Antibody variants against MqsR

Our target is MqsR, a bacterial toxin that cleaves messenger RNA. The site we are looking at combines helical surface, neighbouring loops and a few strand residues.

Here is the target sequence: MEKRTPHCKLTMVKTLVEAGKVRTTHAARGGANELGFAFSDMLDVVMALTSADFYKSMTTHADHTVWQDVYRPSTQAGDVYLKLTVIDDVLIVSFKEL

And here is the starting antibody Fv, with its heavy and light chains: VH: QVQLVQSGAEVKKPGASVKVSCKASGYTSTAYIMHWVRQAPGQGLEWMGRIRFHKGETKYAPRLQDRVTMTRDTSTSTVYMELSSLRSEDTAVYYCARNVNIRGLLMSVWGQGTTVTVSS VL: DVVMTQSPLSLPVTLGQPASISCKSSQSLLHDGRNNKLNWFQQRPGQSPRRLIYKASILFSGVPDRFSGSGSGTDFTLKISRVEAEDVGVYYCMQDLQFPYTFGQGTRLEIK

The predicted pose of the binder on its target:
């Protein structure tokens, strides 16, 4: 399922990231490495997101009750496809060249 | 503040090659893309290609792909653009341009330009 | 290649008056139904280009708010609400939807 509104408020996402409550999948970390981004750079990109970067929210294939928010920010390494969700913390699910 | 400083003007004969350098000062990250854009006298801007600094991956404009090579030197934070088999129509000012920091939009910072003159 | 066509190519304007520059693309620049991949640059006499606008309508940091961009799909407009002497130069639109990136021919803005 998809929707055109964020599932998680971006302010809440940023609050959790500031508190250190953030992690990545292996795929997201690998995609960031291909662009030359360290983990701290990934967090800086999240902290710089605005509502204008939001693209869509979508459910996971494995669990249709879990929503993931997709952002498409411009970065110093080009445009990025960034997908995240909030469980107890922020999980950066995807981070790759758009 | 990031600045891009390019190598000096060049005069070349047809058939020669030119290699223009672009050095970034005031930056510490390798996670960026450098673009090259040229401008013939009295003409508009032409995108030539780009290089991703981190791994040296390149993408060239199809019109130029057989003659252009972009490289980088990680030890000096310098990007190079080499154009071979020069013709009179390659006379232009050559600019490097890159994104800056996290909100880095493509071609947000430009070098001062390098004039390349190709004449008999 | 995406062809970018600007009009007018020469634009004399009286100080303090508005200016409007058109840019048309040979195909839609709308990416995934959301973002127009259209940029505006300014090149002052003897200087390198500088970015003014991205995503058709968003002002780049440090650009005066007398500049604005509008349009979607294939038709785009750059407007200057009140032209100042420092606005003299050539204005280029550029698409970044697909390689190769392509520029319009440029519009020369002059004070008459």
């Amino acid at each position: 399922m998809e929707k055109r509104t964020p599932h998680c408020k971006l302010t809440m996402v940023k609050t959790l990231v500031e508190a250190g409550k953030v992690r990545t999948t292996h795929a997201a970390r690998g995609g960031a490495n291909e662009l030359g981004f360290a983990f701290s750079d990934m967090l800086d990109v999240v902290m710089a997101l605005t509502s204008a970067d939001f693209y869509k929210s979508m459910t996971t294939h494995a669990d249709h009750t879990v929503w993931q928010d997709v952002y498409r920010p411009s970065t110093q390494a080009g445009d990025v496809y960034l997908k995240l969700t909030v469980i107890d913390d922020v999980l950066i699910v995807s981070f790759k060249e758009l | 503040q990031v600045q891009l400083v390019q190598s000096g003007a060049e005069v070349k004969k047809p058939g020669a090659s030119v290699k223009v350098s672009c050095k970034a000062s005031g930056y510490t990250s390798t996670a960026y893309i450098m673009h090259w854009v040229r401008q013939a006298p009295g003409q508009g801007l032409e995108w030539m290609g780009r290089i991703r600094f981190h791994k040296g991956e390149t993408k060239y404009a199809p019109r130029l792909q057989d003659r252009v090579t972009m490289t980088r030197d990680t030890s000096t934070s310098t990007v190079y653009m080499e154009l071979s088999s020069l013709r009179s129509e390659d006379t232009a000012v050559y600019y490097c341009a890159r994104n800056v920091n996290i909100r880095g939009l493509l071609m947000s910072v430009w070098g001062q330009g390098t004039t390349v003159t190709v004449s008999s | 290649d995406v062809v970018m066509t600007q009009s007018p190519l020469s634009l004399p304007v009286t100080l303090g008056q508005p200016a409007s520059i058109s840019c048309k693309s040979s195909q839609s620049l709308l990416h995934d139904g959301r973002n127009n991949k259209l940029n505006w640059f300014q090149q002052r006499p003897g200087q390198s280009p500088r970015r003014l606008i991205y995503k058709a309508s968003i002002l780049f940091s440090g650009v005066p708010d007398r500049f604005s961009g509008s349009g979607s799909g294939t038709d785009f407009t750059l407007k200057i609400s009140r032209v100042e002497a420092e606005d003299v130069g050539v204005y280029y639109c550029m698409q970044d939807l697909q390689f190769p990136y392509t520029f319009g021919q440029g519009t020369r803005l002059e004070i008459k």

Numbering runs sequentially along each chain, and residues marked heavy or light belong to the antibody. All structures and binding changes come from prediction, not from laboratory measurement. Each design is built on the best one so far, the reference, and compared with it.

1. We begin with heavy Ser108→Met in CDR-H3. The starting antibody cannot be placed reliably on MqsR, so the serine's contacts are unknown. Predicted affinity rises sharply, and this design becomes the reference. The methionine makes no consistent contact with the target, so its effect may be indirect, perhaps through the shape of the loop.

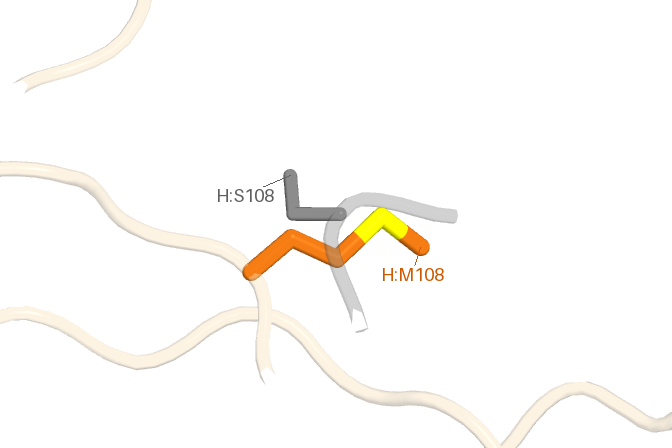
Heavy Ser108→Met, with the old side chain gray and the new one orange; target residues, blue in close-ups, are too distant to appear here. Each close-up shows one of several predicted models, with close polar atoms joined by dashes; only those that persist from model to model count as bonds in the text.

2. Next come heavy Ala31→Arg, Tyr32→Arg and Val100→Ala. The alanine rests against target Gly36 and Phe37, the tyrosine grazes Gln76 and Ala77, and the valine grazes Gln76. This design is a far poorer predicted binder, and we set it aside. No reliable pose emerges. Two long, charged side chains may fit badly against these target loops, but we cannot single out one substitution.

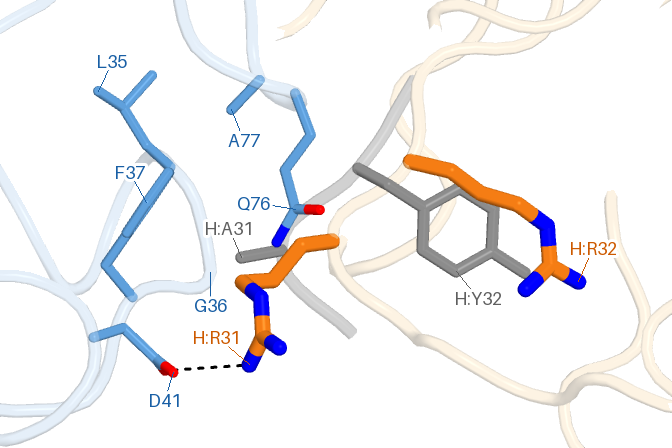
Heavy Ala31→Arg and Tyr32→Arg, with target Gly36, Phe37, Gln76 and Ala77.

3. Light Lys37→His replaces a CDR-L1 lysine that forms a salt bridge with target Asp79. The prediction hardly moves, and the reference stays. Histidine only brushes the aspartate, which suggests that this salt bridge is dispensable.

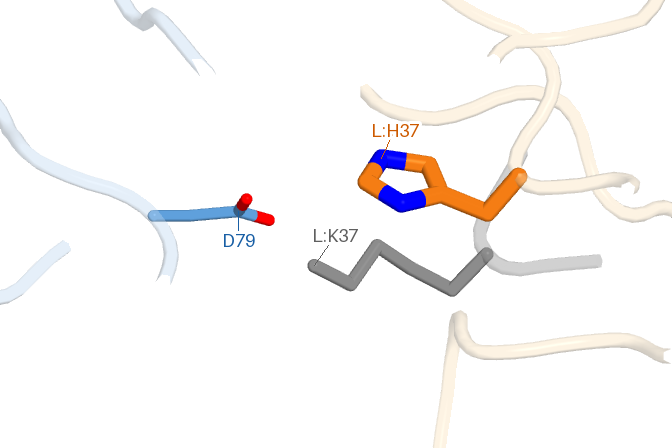
Light Lys37→His beside target Asp79.

4. Now take heavy Asn101→Ile in CDR-H3, where asparagine makes only glancing contact with target Asp44, Ala48 and Gln76. The design comes out ahead in the prediction and becomes the reference. Isoleucine settles against target Asp44, Val45 and Ala48, and its branched hydrocarbon probably covers this helical patch better than a polar amide does. Nearby, heavy Tyr27 gains a hydrogen bond to target Gln76, and heavy Tyr32 packs against that same residue. One hydrogen bond from heavy His54 shifts from the backbone of target Asn33 to that of Glu34.

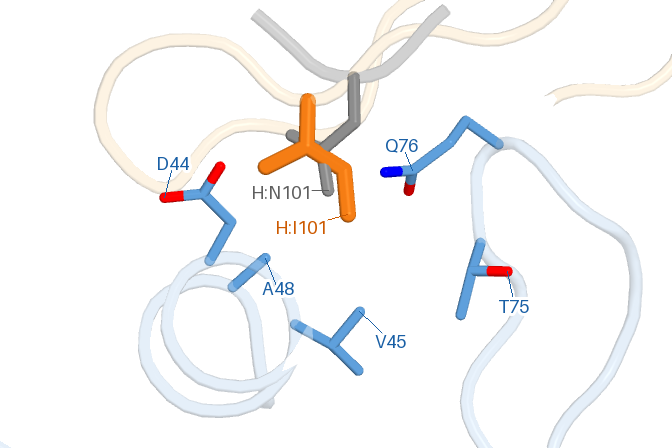
Heavy Asn101→Ile, with target Asp44, Val45, Ala48 and Gln76.

5. This design combines heavy Glu57→Lys with light Arg34→Phe and Asn35→Gln. The glutamate has no lasting target contact, and the asparagine skims target Arg72. The arginine lies against target Tyr55 and the similarly charged Arg4, and hydrogen-bonds to the backbone of Phe54 and Tyr55. Predicted affinity is about level, so nothing is kept. Phenylalanine meets target Phe54, Tyr55 and Arg72, glutamine bonds to the Ala52 backbone, and lysine finds no partner. Relief of charge repulsion may be offset by lost bonds, including a salt bridge from light Lys55 to target Asp53.

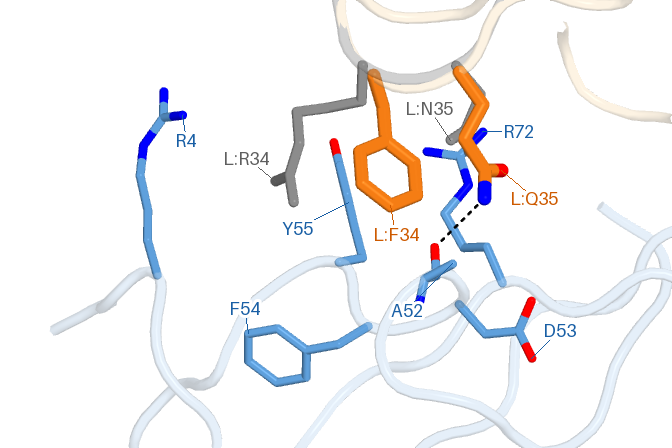
Light Arg34→Phe and Asn35→Gln, with target Arg4, Ala52, Phe54, Tyr55 and Arg72.

6. What about light Asn35→Gln alone, at that faint contact with target Arg72? It ties with the reference in the prediction. The longer amide packs against Arg72 and hydrogen-bonds to its side chain and backbone, but these bonds may only repay the cost of displacing water.

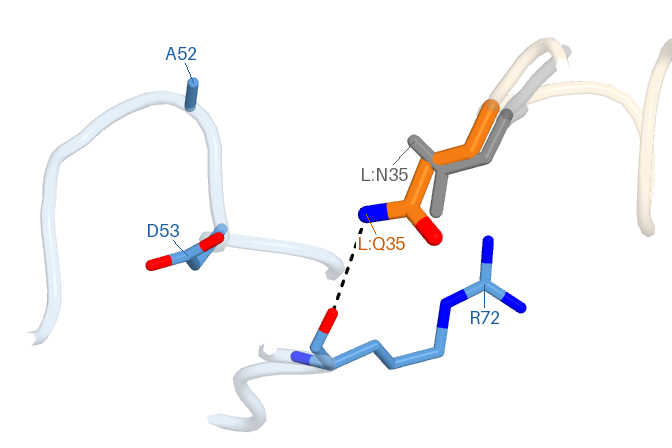
Light Asn35→Gln, with target Ala52, Asp53 and Arg72.

7. Here we have heavy Tyr27→Arg, His54→Phe and Gly104→Trp. The tyrosine hydrogen-bonds to target Gln76, the histidine bonds to the backbone of Glu34, Leu35 and Gly36, and the glycine just reaches Met47 and Ala48. Predicted binding is essentially unchanged, and the reference holds. Arginine has no stable contact and phenylalanine packs without the hydrogen bonds, while tryptophan lies against target Glu18, Asp44 and Met47. New packing may balance lost polar contacts.

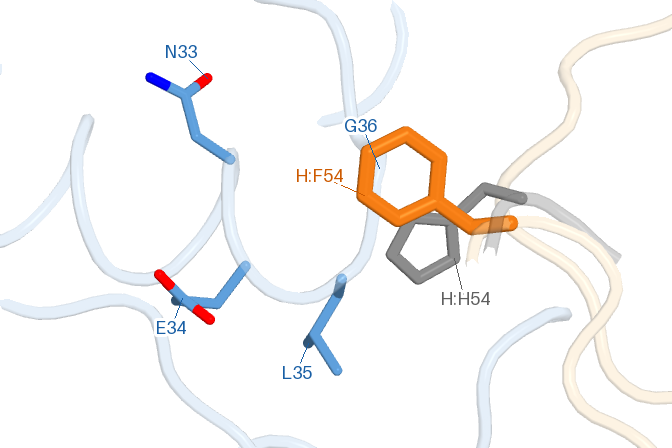
Heavy His54→Phe, with target Asn33, Glu34, Leu35 and Gly36.

8. Heavy Arg52→Tyr changes a CDR-H2 residue that forms a salt bridge with target Glu97 and a hydrogen bond to the Ala77 backbone. Predicted affinity falls, so arginine stays. Tyrosine packs against target Leu35 and Ala77 and bonds to the Leu35 backbone, while heavy Tyr27 and His54 lose bonds to target Gln76 and Glu34, respectively. The missing charge pair is a likely part of the cost.

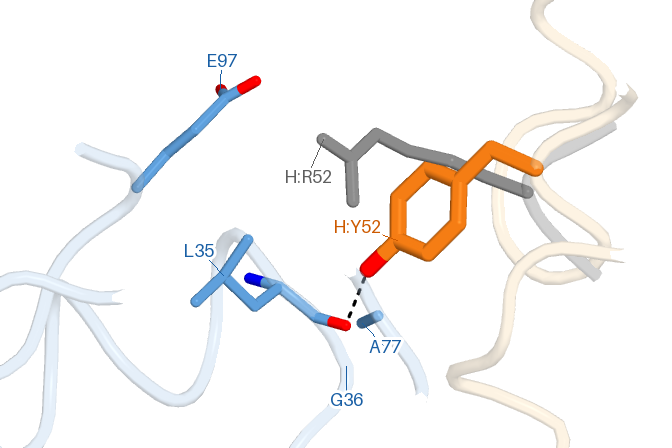
Heavy Arg52→Tyr, with target Leu35, Gly36, Ala77 and Glu97.

9. With light Asn35→Glu, we return to the asparagine that skims target Arg72. The design is neither a better nor a poorer predicted binder, and it is not kept. Glutamate does form a salt bridge with Arg72, but water may compete well for both charges.

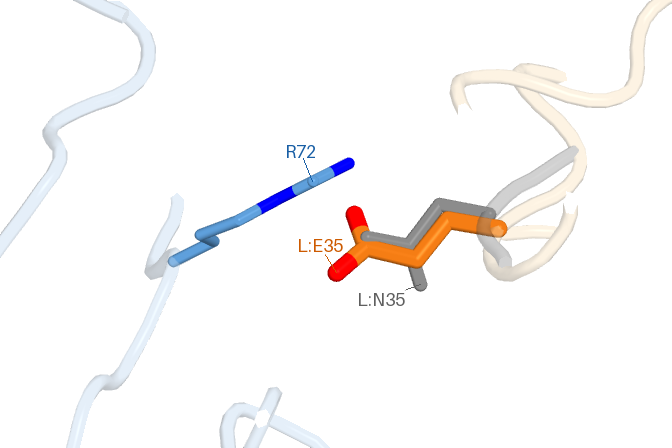
Light Asn35→Glu beside target Arg72.

10. Now heavy Asn99→Ala and Ile102→Phe accompany light Arg34→Phe. The asparagine lightly touches target Thr75 and Gln76, the isoleucine has no regular partner, and the arginine contacts Arg4, Phe54 and Tyr55. The prediction comes out level, leaving the reference in place. Alanine packs against target Gln76 and light Phe34 against target Tyr55 and Arg72, while heavy Phe102 remains unengaged. This looks like an even exchange of contacts.

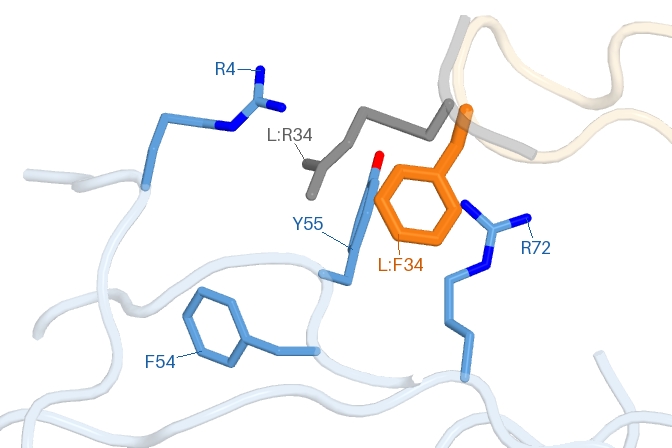
Light Arg34→Phe, with target Arg4, Phe54, Tyr55 and Arg72.

11. Heavy Ile33→Trp alters a CDR-H1 residue that rests on target Ala77 and shares a backbone hydrogen bond with Gln76. This design comes out behind in the prediction and is dropped. Tryptophan keeps both contacts and adds a bond to the Ala77 backbone, but heavy Arg52 loses its own bond there, and light His31 loses its packing against target Leu98. The large ring may be displacing its neighbours.

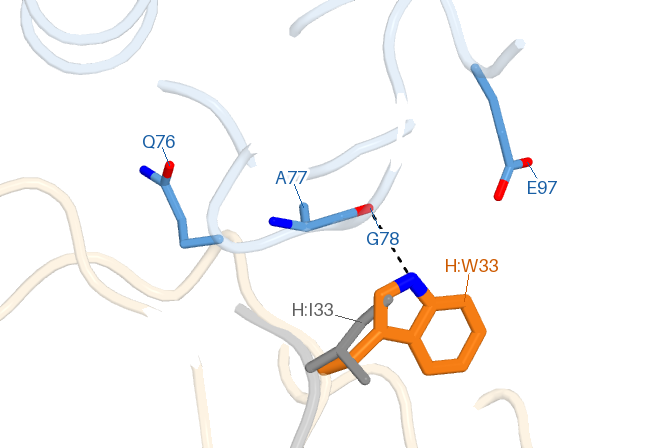
Heavy Ile33→Trp, with target Gln76, Ala77, Gly78 and Glu97.

12. Consider heavy Tyr32→Leu with light His31→Phe and Arg34→Trp. The tyrosine lies against target Gln76, the histidine against Leu98, and the arginine against Arg4 and Tyr55. We see little change in predicted affinity and keep the reference. Leucine makes only slight contact, while phenylalanine covers target Arg72 and Leu98, and tryptophan covers Arg4, Tyr55 and Arg72. CDR-H1 trades hydrogen bonds to target Gln76 for bonds to Gly36, so gains and losses plausibly cancel.

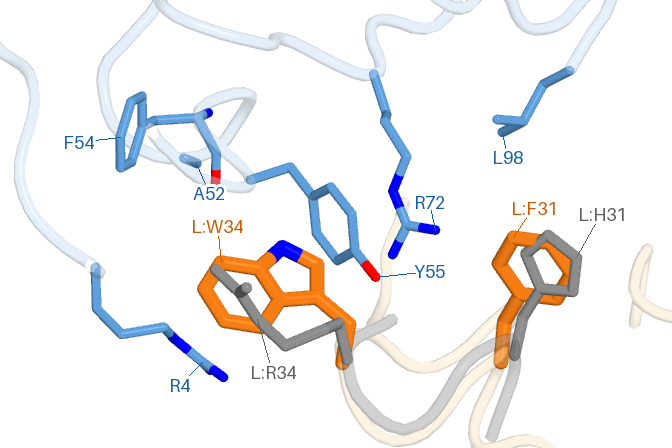
Light Arg34→Trp and His31→Phe, with target Arg4, Tyr55, Arg72 and Leu98.

13. Heavy Leu105→Lys puts a charge where CDR-H3 grazes target Ala48. Predicted binding holds steady, and leucine stays. Lysine touches Ala48 just as lightly, so the position is probably too peripheral for this swap to matter.

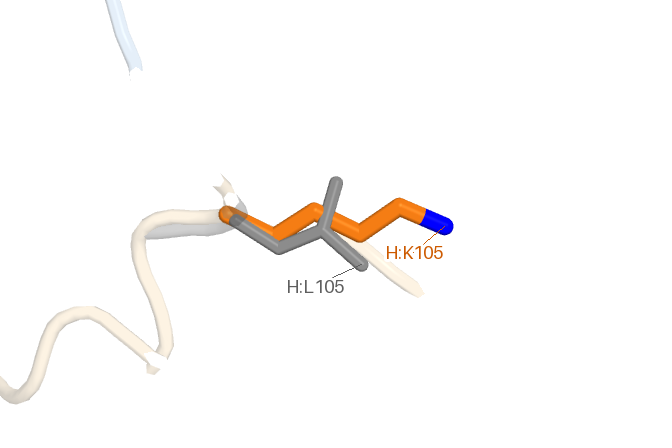
Heavy Leu105→Lys, with no target residue near enough to draw.

14. Heavy Ile33→Leu revisits the contact with target Gln76 and Ala77. The design draws level in the prediction and is not adopted. Leucine preserves the backbone bond and the packing, presumably because, unlike tryptophan, it matches isoleucine in size.

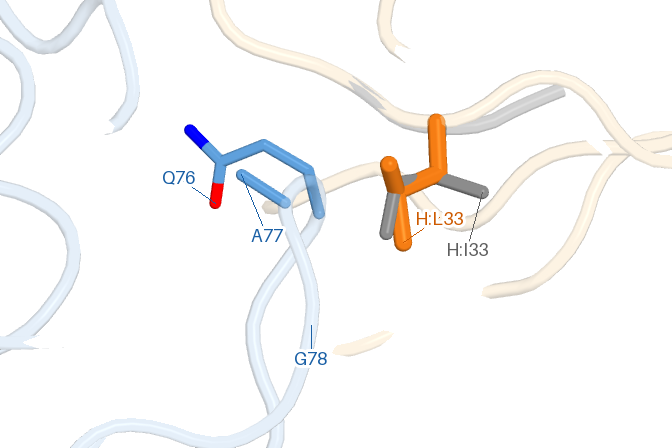
Heavy Ile33→Leu, with target Gln76, Ala77 and Gly78.

15. We turn to heavy Arg52→Lys, His54→Val and Asn99→Asp. The arginine engages target Ala77 and Glu97, the histidine bonds to the backbone from Glu34 to Gly36, and the asparagine brushes Thr75 and Gln76. The result is a poorer predicted binder, so the reference stands. Lysine keeps the Glu97 salt bridge but loses the Ala77 bond, valine retains only packing against Gly36, and aspartate rests on Gln76. Lost bonds to the target backbone may explain the fall, though the substitutions cannot be separated.

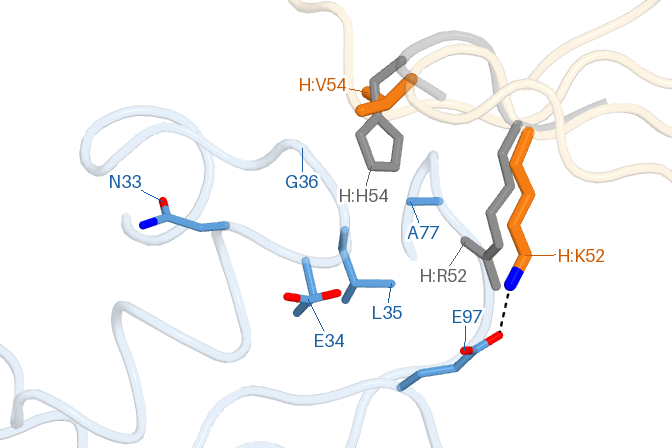
Heavy His54→Val and Arg52→Lys, with target Glu34, Leu35, Gly36, Ala77 and Glu97.

16. This design joins light Arg34→Phe, Asn35→Gln and Phe60→Ala. The arginine contacts target Arg4, Phe54 and Tyr55, the asparagine skims Arg72, and the CDR-L2 phenylalanine has no persistent contact. Predicted affinity rises, and all three substitutions enter the reference. Light Phe34 packs against target Tyr55 and Arg72, the glutamine makes only faint contacts, and the alanine has no steady partner. Light Lys55 exchanges its salt bridge with target Asp53 for one with Asp79 and gains a hydrogen bond to Ser74. The first two substitutions give no gain alongside heavy Glu57→Lys in design 5, so light Ala60 may help indirectly, but it is never tested alone and the contacts do not settle the cause.

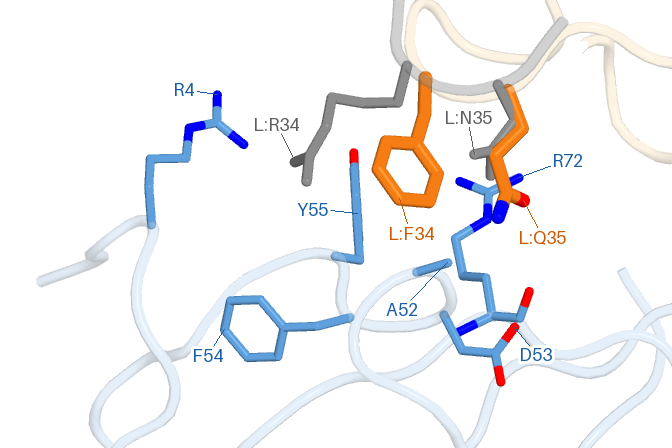
Light Arg34→Phe and Asn35→Gln, with target Arg4, Ala52, Asp53, Tyr55 and Arg72.

Design 16 is the best overall, and a far better predicted binder than the start. It carries heavy Ser108→Met and Asn101→Ile, plus light Arg34→Phe, Asn35→Gln and Phe60→Ala.

Here is its sequence: VH: QVQLVQSGAEVKKPGASVKVSCKASGYTSTAYIMHWVRQAPGQGLEWMGRIRFHKGETKYAPRLQDRVTMTRDTSTSTVYMELSSLRSEDTAVYYCARNVIIRGLLMMVWGQGTTVTVSS VL: DVVMTQSPLSLPVTLGQPASISCKSSQSLLHDGFQNKLNWFQQRPGQSPRRLIYKASILASGVPDRFSGSGSGTDFTLKISRVEAEDVGVYYCMQDLQFPYTFGQGTRLEIK

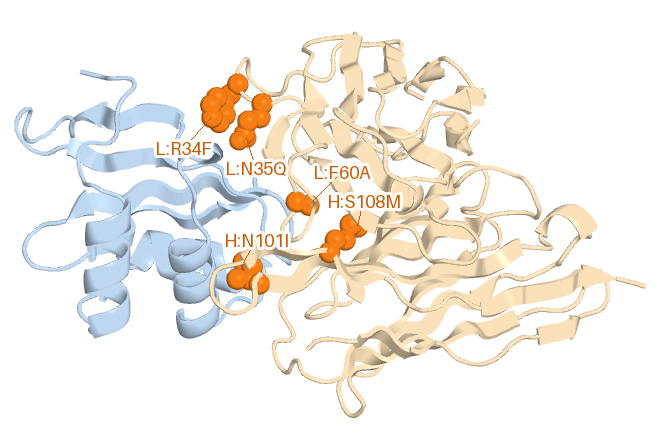
The final complex, with the target pale blue, the antibody pale orange and side chains that differ from the start as orange spheres.

So what does MqsR want from a binder? The predictions favor a hydrophobic side chain, isoleucine here, at heavy position 101 against target Asp44, Val45 and Ala48, and methionine at heavy 108, outside the direct contacts. They favor a medium aliphatic residue at heavy 33 against target Ala77, and arginine at heavy 52, reaching both target Glu97 and the Ala77 backbone. Heavy Ala31, Tyr32 and His54 complete the modelled contacts around target Gly36 and Gln76.

On the light chain, the predictions favor Phe34, Gln35 and Ala60 as a set. Light His31, Asp32 and Phe34 surround target Arg72, while light Lys55 pairs with target Asp79.

The predictions argue against tryptophan at heavy 33 and tyrosine at heavy 52, and against the combinations that put arginines at heavy 31 and 32 or strip backbone bonds from heavy 52 and 54. An extra hydrogen bond or salt bridge at light 35 does not by itself raise predicted affinity.